User: The target is an ArsR family DNA-binding transcriptional regulator from Nonomuraea.

Target sequence: MNTPANRPSTWTFLTHHARVLIAVARDPKARVRDLADRIGITQRGVQKILADLYQAGYLTPERVGRRNHYSLNLEGHFRYRTEAGLPVRLLIDIFVDRDTRSYRG

Starting nanobody, numbered sequentially: QVQLQESGGGLVQPGGSLRLSCAASGFTFSSKHMRWYRQAPGEEREFVAFITSDGSNINYADSVKGRFTISRDNGKNTLYLQMNSLKPEDTAVYFCVADLDMWDWSWGQGTQVTVSS

Computed backbone of the complex, before any changes:
């Protein structure tokens, strides 16, 4: 009955840090709950990821009314040596442009 | 208590250069992100530049890219802003800002930069 080849992948190309960064780039006013639901992790997990991204300098929160608003530093570079020197904007551009790909004229 | 003391402001002609310094004390400078903001008369405070605690990430406002360089010396607890090709639009009070944590910033008193013929 069980066919291991059909189970969900044991790995994916993106970490949850990348997923949170992309989701915030799409919606800078996203609530932690919304991010958690979209990515499929806990709200605590999202909060830890946001703190990591802030500490690395990729985003800065700012409170606007009752919601967080995030400013992104997309000119910040990837941190691992094989990608060092490339801005994380390249990551965001792939997925923001991808969101509109089906409807491009 | 956190202290941020800016210096190096002054009057300069268009096209000139200035270097601002910010001496920091009362916190672990090397563990905190730092910023420059500016405020022209009658305007809101405007982001200028950002640098992470280890200098690995730097960001600039579009209006200053290519002309301004933020840097830090963690051994001297000092933040810098090198301003080249200054324009009248750069006239403002410039503030050193420390990110004490994600939600808590501390501001210096500011130093005046005036760019005028």
């Amino acid at each position: 009955m069980n066919t291991p080849a059909n189970r969900p992948s044991t790995w994916t190309f993106l970490t949850h840090h990348a997923r949170v960064l992309i989701a915030v780039a799409r919606d800078p006013k996203a609530r932690v709950r919304d991010l958690a639901d979209r990515i499929g992790i806990t709200q605590r997990g999202v909060q830890k990821i946001l703190a990591d991204l802030y500490q690395a300098g990729y985003l800065t929160p700012e409170r606007v009314g009752r919601r967080n608003h995030y400013s992104l530093n997309l000119e910040g570079h990837f941190r691992y040596r094989t990608e060092a020197g490339l801005p994380v904007r390249l990551l965001i551009d792939i997925f923001v442009d991808r969101d509109t790909r089906s409807y491009r004229g | 208590q956190v202290q941020l003391q800016e210096s190096g402001g002054g009057l300069v002609q268009p096209g000139g250069s200035l270097r601002l310094s910010c001496a920091a004390s009362g916190f672990t400078f090397s563990s905190k992100h730092m910023r420059w903001y500016r405020q022209a008369p009658g305007e809101e405070r405007e982001f200028v530049a950002f640098i992470t605690s280890d200098g690995s990430n730097i960001n600039y406002a579009d209006s200053v890219k290519g002309r301004f360089t933020i840097s830090r010396d963690n051994g001297k607890n000092t933040l810098y802003l090198q301003m080249n090709s200054l324009k009248p639009e750069d006239t403002a009070v410039y503030f050193c800002v420390a990110d004490l944590d994600m939600w808590d910033w501390s501001w210096g008193q500011g130093t005046q930069v005036t760019v005028s013929s």

Model: All structures and outcomes here come from computation, and none reflects a measured affinity.

User: What does changing the binder's Asn59 to Arg do?

Model: It is predicted to stabilize the complex. Asn59, in CDR2, rests against target Asn73. Arginine keeps that contact and hydrogen-bonds to target Thr60 and Asn73, probably helped by its longer reach. Binder Asn57 also settles against target Gly57. This mutant becomes the working design.

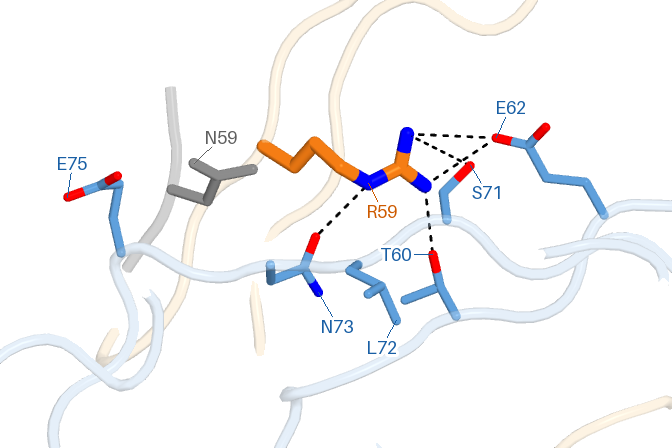
Asn59 to Arg near target Thr60 and Asn73, with the old side chain gray, the new one orange and target residues blue. Throughout, dashed lines are the polar contacts of just the one model drawn; the description keeps to bonds found in a majority of the models.

User: And His33 to Ile?

Model: The substitution is predicted to be strongly deleterious, with no reliable binding mode. His33, in CDR1, lies against target Tyr54 and Gln55 and hydrogen-bonds to their backbone. Isoleucine's side chain cannot form such bonds, a likely cause.

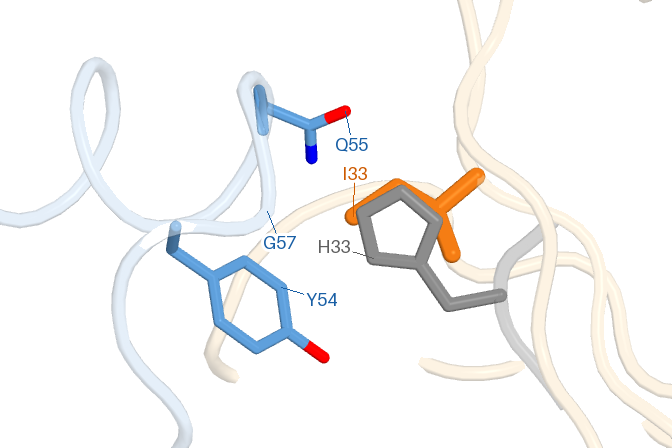
His33 to Ile beside target Tyr54 and Gln55.

User: What about Ser31 to Gly, Arg35 to Trp and Phe50 to Leu?

Model: Together they are predicted to destabilize the complex severely, leaving its geometry uncertain. Ser31 only grazes target Gln55, but in the working design Arg35 bonds to the backbone of target Pro61 and Phe50 covers target Thr60. Disturbing both neighboring contacts may be too much.

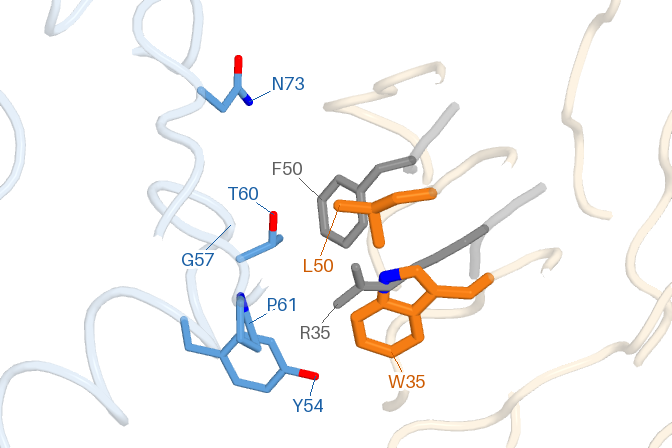
Phe50 to Leu and Arg35 to Trp near target Thr60 and Pro61.

User: Arg35 to Thr, Thr52 to Glu and Asp99 to Phe?

Model: This mutant is predicted to be highly deleterious and cannot be placed confidently. Phenylalanine cannot reproduce the hydrogen bond from Asp99, in CDR3, to target Tyr54. Arg35 is also shortened, and a charge arrives near target Ala56 and Gly57, so the blame is unclear.

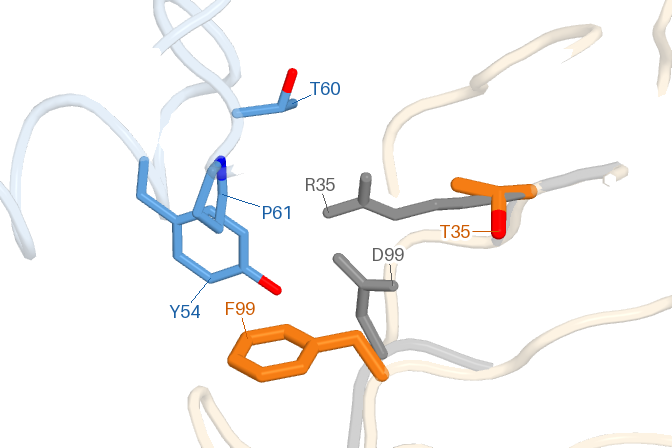
Asp99 to Phe and Arg35 to Thr, overlaid on the earlier pose, near target Tyr54 and Pro61.

User: How do Phe50 to Thr, Arg59 to Ser and Trp105 to Tyr fare?

Model: They are predicted to be neutral, so the working design stays. Thr50 hardly reaches target Thr60, and Ser59 lacks arginine's hydrogen bonds. However, Tyr105 bonds to the backbone of target Pro61, where tryptophan simply rested, and binder Tyr37 bonds to target Glu62. Gains and losses may cancel.

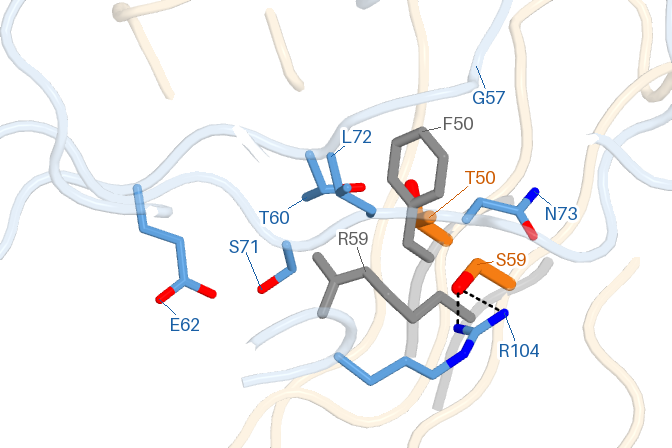
Arg59 to Ser and Phe50 to Thr near target Thr60 and Asn73.

User: Trp103 to Tyr alone?

Model: This is also predicted to be neutral and is not kept. Trp103, in CDR3, lies against target Pro61, Asn68 and Tyr70. Tyrosine gives up Tyr70 but keeps the others, suggesting that a smaller aromatic ring suffices.

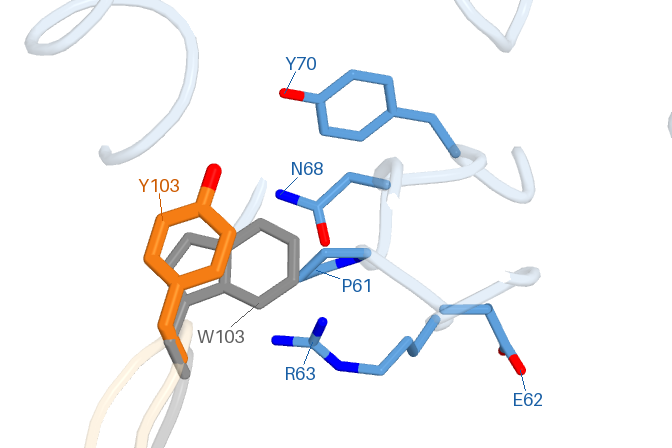
Trp103 to Tyr beside target Pro61, Asn68 and Tyr70.

User: Thr52 to Arg, Asn57 to Thr and Asp101 to Glu?

Model: The combination is predicted to destabilize the complex greatly, and no dependable pose emerges. Binder Asn57 had bonded to the backbone of target Ala56 and Gly57. Thr52 only brushes those residues, as Asp101 does target Tyr54. A bulky arginine might crowd the backbone, though its effect is not isolated.

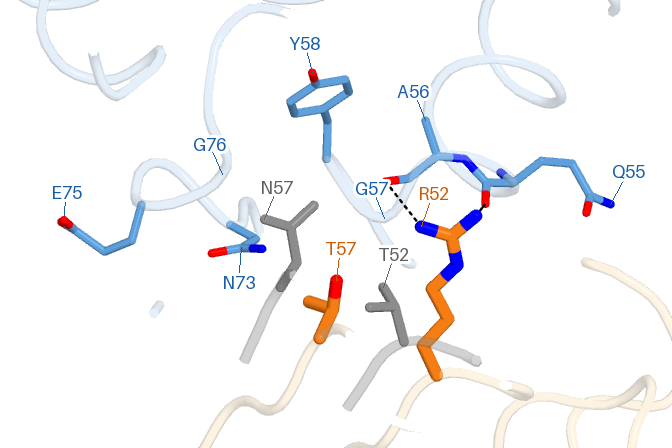
Asn57 to Thr and Thr52 to Arg near target Ala56 and Gly57.

User: What happens with Ser31 to Tyr, Asn57 to Phe and Trp103 to Arg?

Model: They are predicted to be very deleterious, with the binding mode unresolved. Large rings replace small polar side chains near target Gln55 and Gly57, while a flexible cation replaces the ring against target Pro61. Either crowding or lost packing could be responsible.

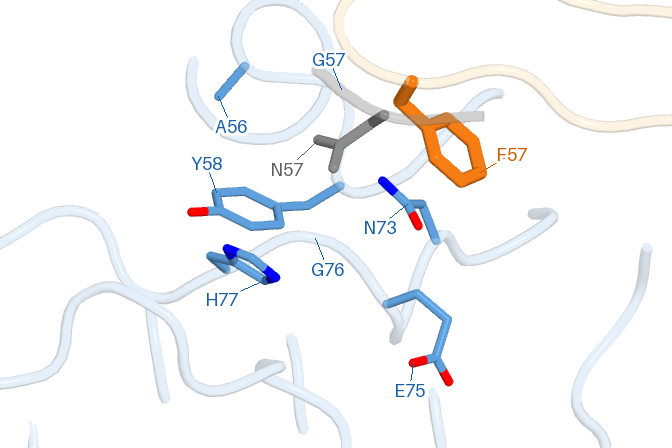
Asn57 to Phe near target Ala56, Gly57 and Tyr58.

User: Arg35 to Gly, Phe50 to Asn and Arg59 to Tyr?

Model: These are predicted to destabilize the complex sharply, giving no trustworthy arrangement. The original residues together engage target Thr60, Pro61 and Asn73, so the mutant plausibly strips too much support from that strand and the following loop.

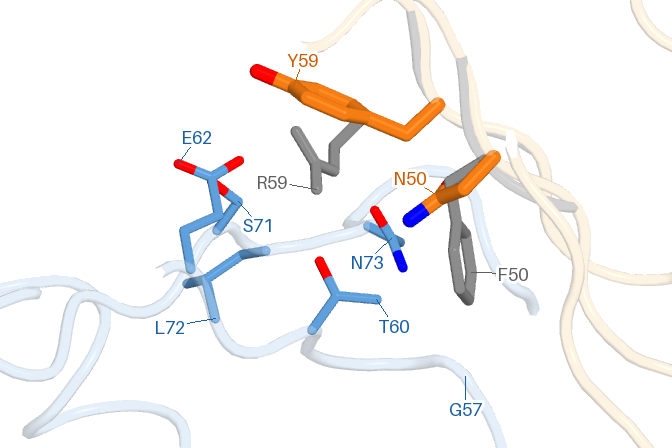
Arg59 to Tyr and Phe50 to Asn, overlaid on the earlier pose, near target Thr60 and Asn73.

User: Asn57 to Ala, Met102 to Glu and Trp103 to Met?

Model: This set is predicted to be strongly deleterious, and its placement is uncertain. Met102 nestles among target Leu50, Tyr54 and Pro61, a largely nonpolar patch where burying glutamate would probably be costly. Asn57's backbone bonds and Trp103's ring also go, so the cause may be shared.

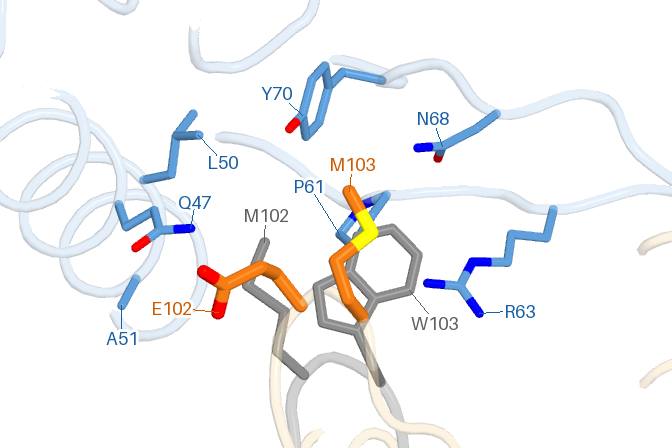
Met102 to Glu and Trp103 to Met near target Leu50, Pro61 and Asn68.

User: Asn57 to Ile, Asp101 to Arg and Trp105 to Gln?

Model: They are predicted to be beneficial and enter the working design. Ile57 trades backbone hydrogen bonds for packing against target Gly57, Tyr58 and Gly76, where the glycines may leave room for a branched hydrophobe. Arg101, like aspartate, only skims target Tyr54, and Gln105 gives up the contact with target Pro61. Isoleucine is a plausible contributor, but is not tested alone.

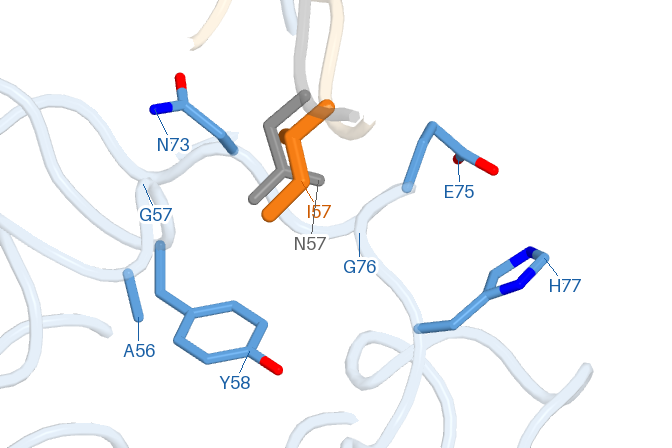
Asn57 to Ile beside target Gly57, Tyr58 and Gly76.

User: Asp99 to Trp, on that background?

Model: It is predicted to destabilize the complex. Tryptophan lies against target Tyr54 and Thr60 and bonds to the backbone of Pro61, but aspartate's hydrogen bond to Tyr54 disappears. Binder Arg35 shifts from target Pro61 to Thr60 and Glu62. The new contacts apparently fail to repay those lost.

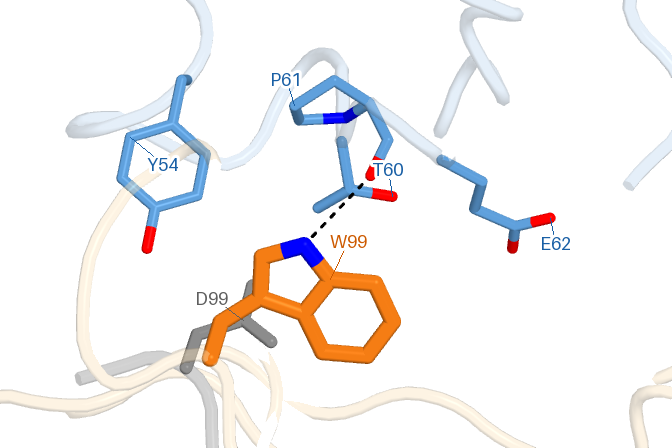
Asp99 to Trp near target Tyr54, Thr60 and Pro61.

User: Thr52 to Leu, Ile57 to Asn and Arg59 to Gln?

Model: The mutant is predicted to be severely deleterious, with no convincing pose. It removes isoleucine's packing around target Gly57 and shortens the side chain bonding to target Thr60 and Asn73. Asparagine worked at binder position 57 earlier, so Leu52, Gln59 or the combination may matter more.

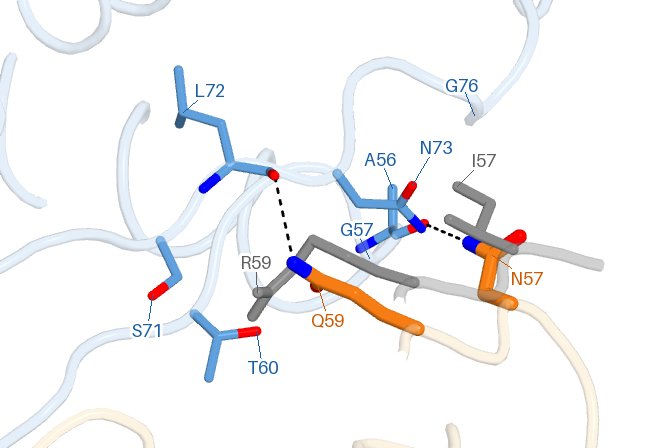
Ile57 to Asn and Arg59 to Gln near target Gly57, Thr60 and Asn73.

User: Ile57 to Val, Arg59 to Gly and Arg101 to Pro?

Model: They are predicted to destabilize the complex markedly, leaving no clear binding mode. Valine offers target Tyr58 and Gly76 less surface, glycine has no side chain for target Asn73, and proline could distort CDR3.

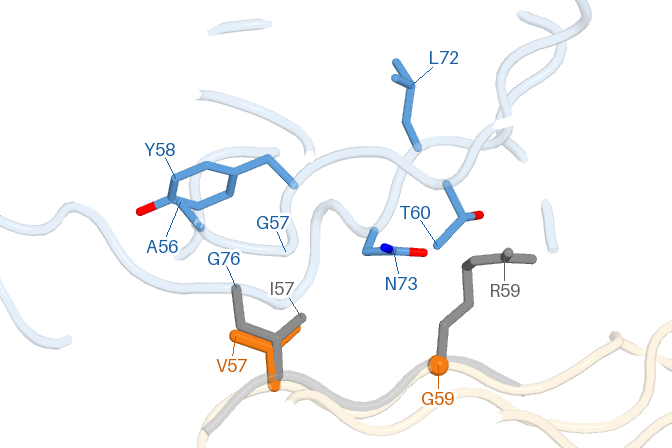
Ile57 to Val and Arg59 to Gly, overlaid on the earlier pose, near target Tyr58, Asn73 and Gly76.

User: Phe50 to Ile, Arg59 to Leu and Asp99 to Tyr?

Model: This too is predicted to be highly deleterious and lacks a credible pose. Phe50's ring and Arg59's polar tip both leave target Thr60 and Asn73, while Asp99's carboxylate leaves target Tyr54. The more hydrophobic replacements may match these polar partners poorly.

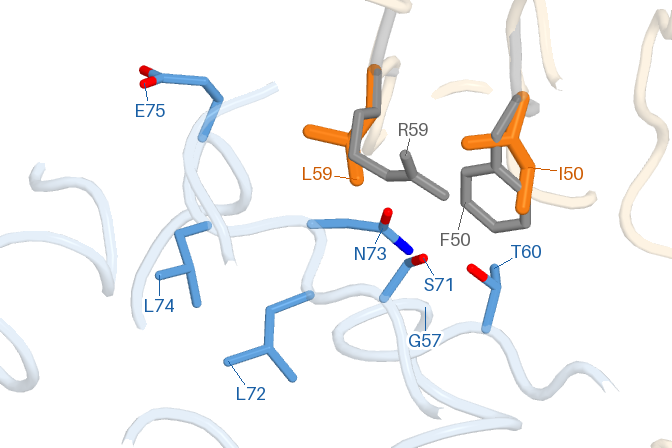
Arg59 to Leu and Phe50 to Ile, overlaid on the earlier pose, near target Thr60 and Asn73.

User: Ser31 to Thr, Arg35 to Tyr and Phe50 to Leu?

Model: The result is predicted to be deleterious. Thr31 remains marginal at target Gln55. Tyr35 loses arginine's backbone bond and scarcely meets target Thr60 and Pro61, while Leu50 keeps Thr60 but loses Asn73. Thinner coverage may explain the decline.

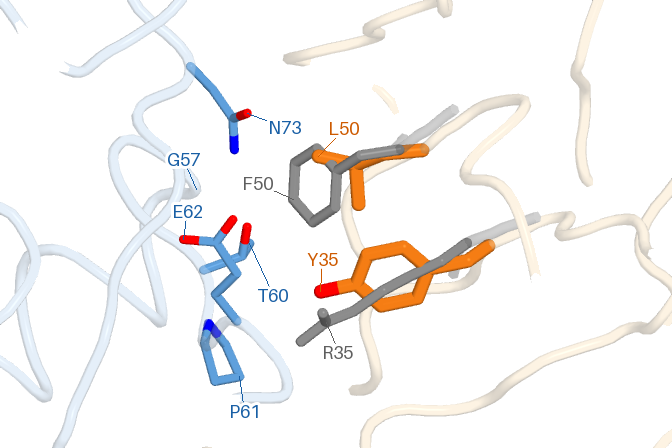
Phe50 to Leu and Arg35 to Tyr near target Thr60, Pro61 and Asn73.

User: Ser56 to Gly, Arg59 to Asn and Trp103 to Tyr?

Model: These are predicted to destabilize the complex. Binder position 56 makes no lasting contact either way. Asn59 still bonds to target Asn73 and meets target Gly105, but loses Thr60, echoing the earlier preference for arginine. Tyr103 gives up target Glu62, Arg63 and Tyr70, which tryptophan reaches in this background.

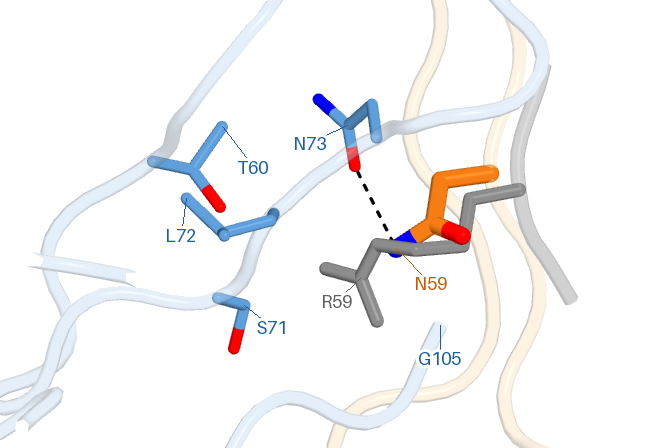
Arg59 to Asn near target Thr60, Asn73 and Gly105.

User: Arg35 to Phe, Ser53 to Pro and Trp103 to Tyr?

Model: They are predicted to stabilize the complex, giving a new working design. Phe35 swaps the backbone bond to target Pro61 for packing against Thr60. Pro53, like serine, stays off the target, though it might stiffen CDR2. Tyr103 retains only target Pro61 and Asn68, and binder His33 loses its bond to target Gln55. These contacts do not readily explain the gain.

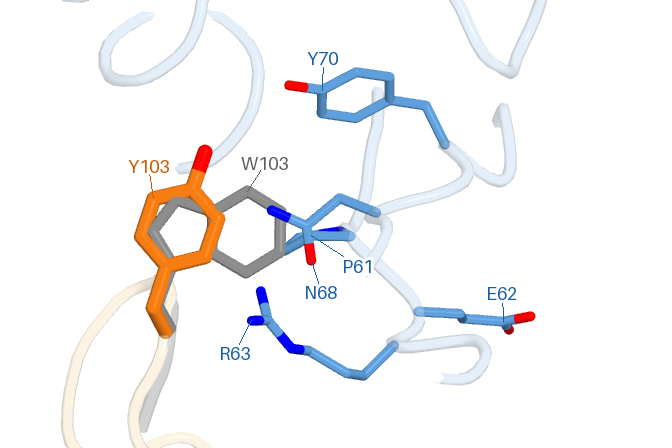
Trp103 to Tyr near target Pro61, Asn68 and Tyr70.

User: Phe35 to His, Asp99 to Asn and Tyr103 to Arg?

Model: The mutant is predicted to be strongly deleterious, with no reliable pose. It puts a more polar ring by target Thr60, removes the charge beside target Tyr54 and takes the aromatic ring away from target Pro61. Any of these could contribute.

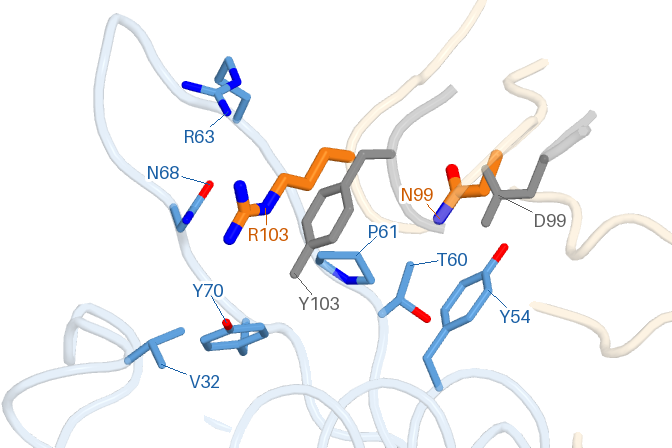
Tyr103 to Arg and Asp99 to Asn near target Tyr54, Pro61 and Asn68.

User: Which design is best overall, and what does this target want?

Model: The best carries Phe35, Pro53, Ile57, Arg59, Arg101, Tyr103 and Gln105. It is predicted to form a far more stable complex than the start, with moderate confidence in the interface.

Final sequence: QVQLQESGGGLVQPGGSLRLSCAASGFTFSSKHMFWYRQAPGEEREFVAFITPDGSIIRYADSVKGRFTISRDNGKNTLYLQMNSLKPEDTAVYFCVADLRMYDQSWGQGTQVTVSS

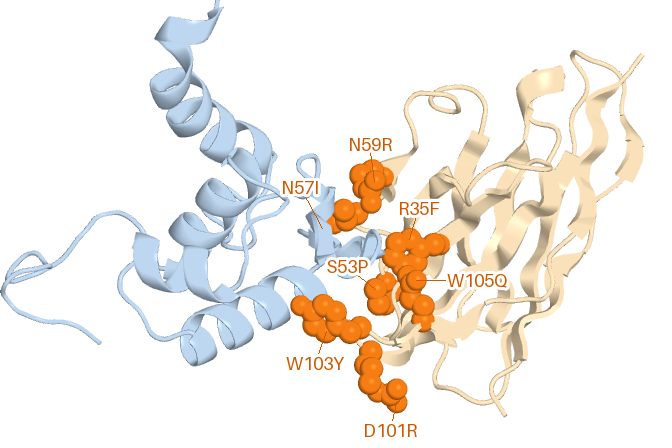
The final complex, with the target pale blue, the binder pale orange and side chains differing from the start as orange spheres.

Around target Tyr54, the predictions favor hydrogen bonding from binder His33 and Asp99, with nonpolar Met102 against target Leu50, Ala51, Tyr54 and Pro61. They favor Phe35 and Phe50 over target Thr60, an aromatic at binder position 103 against target Pro61 and Asn68, and branched Ile57 against target Gly57, Tyr58 and Gly76. Long, cationic Arg59 bonds to target Asn73 and, in the final model, forms a salt bridge with target Glu62.

They disfavor isoleucine at binder position 33, tryptophan at 99 and asparagine at 59. Larger residues at 52, glutamate at 102 and nonaromatic residues at 103 also look risky, though that evidence comes only from combined substitutions.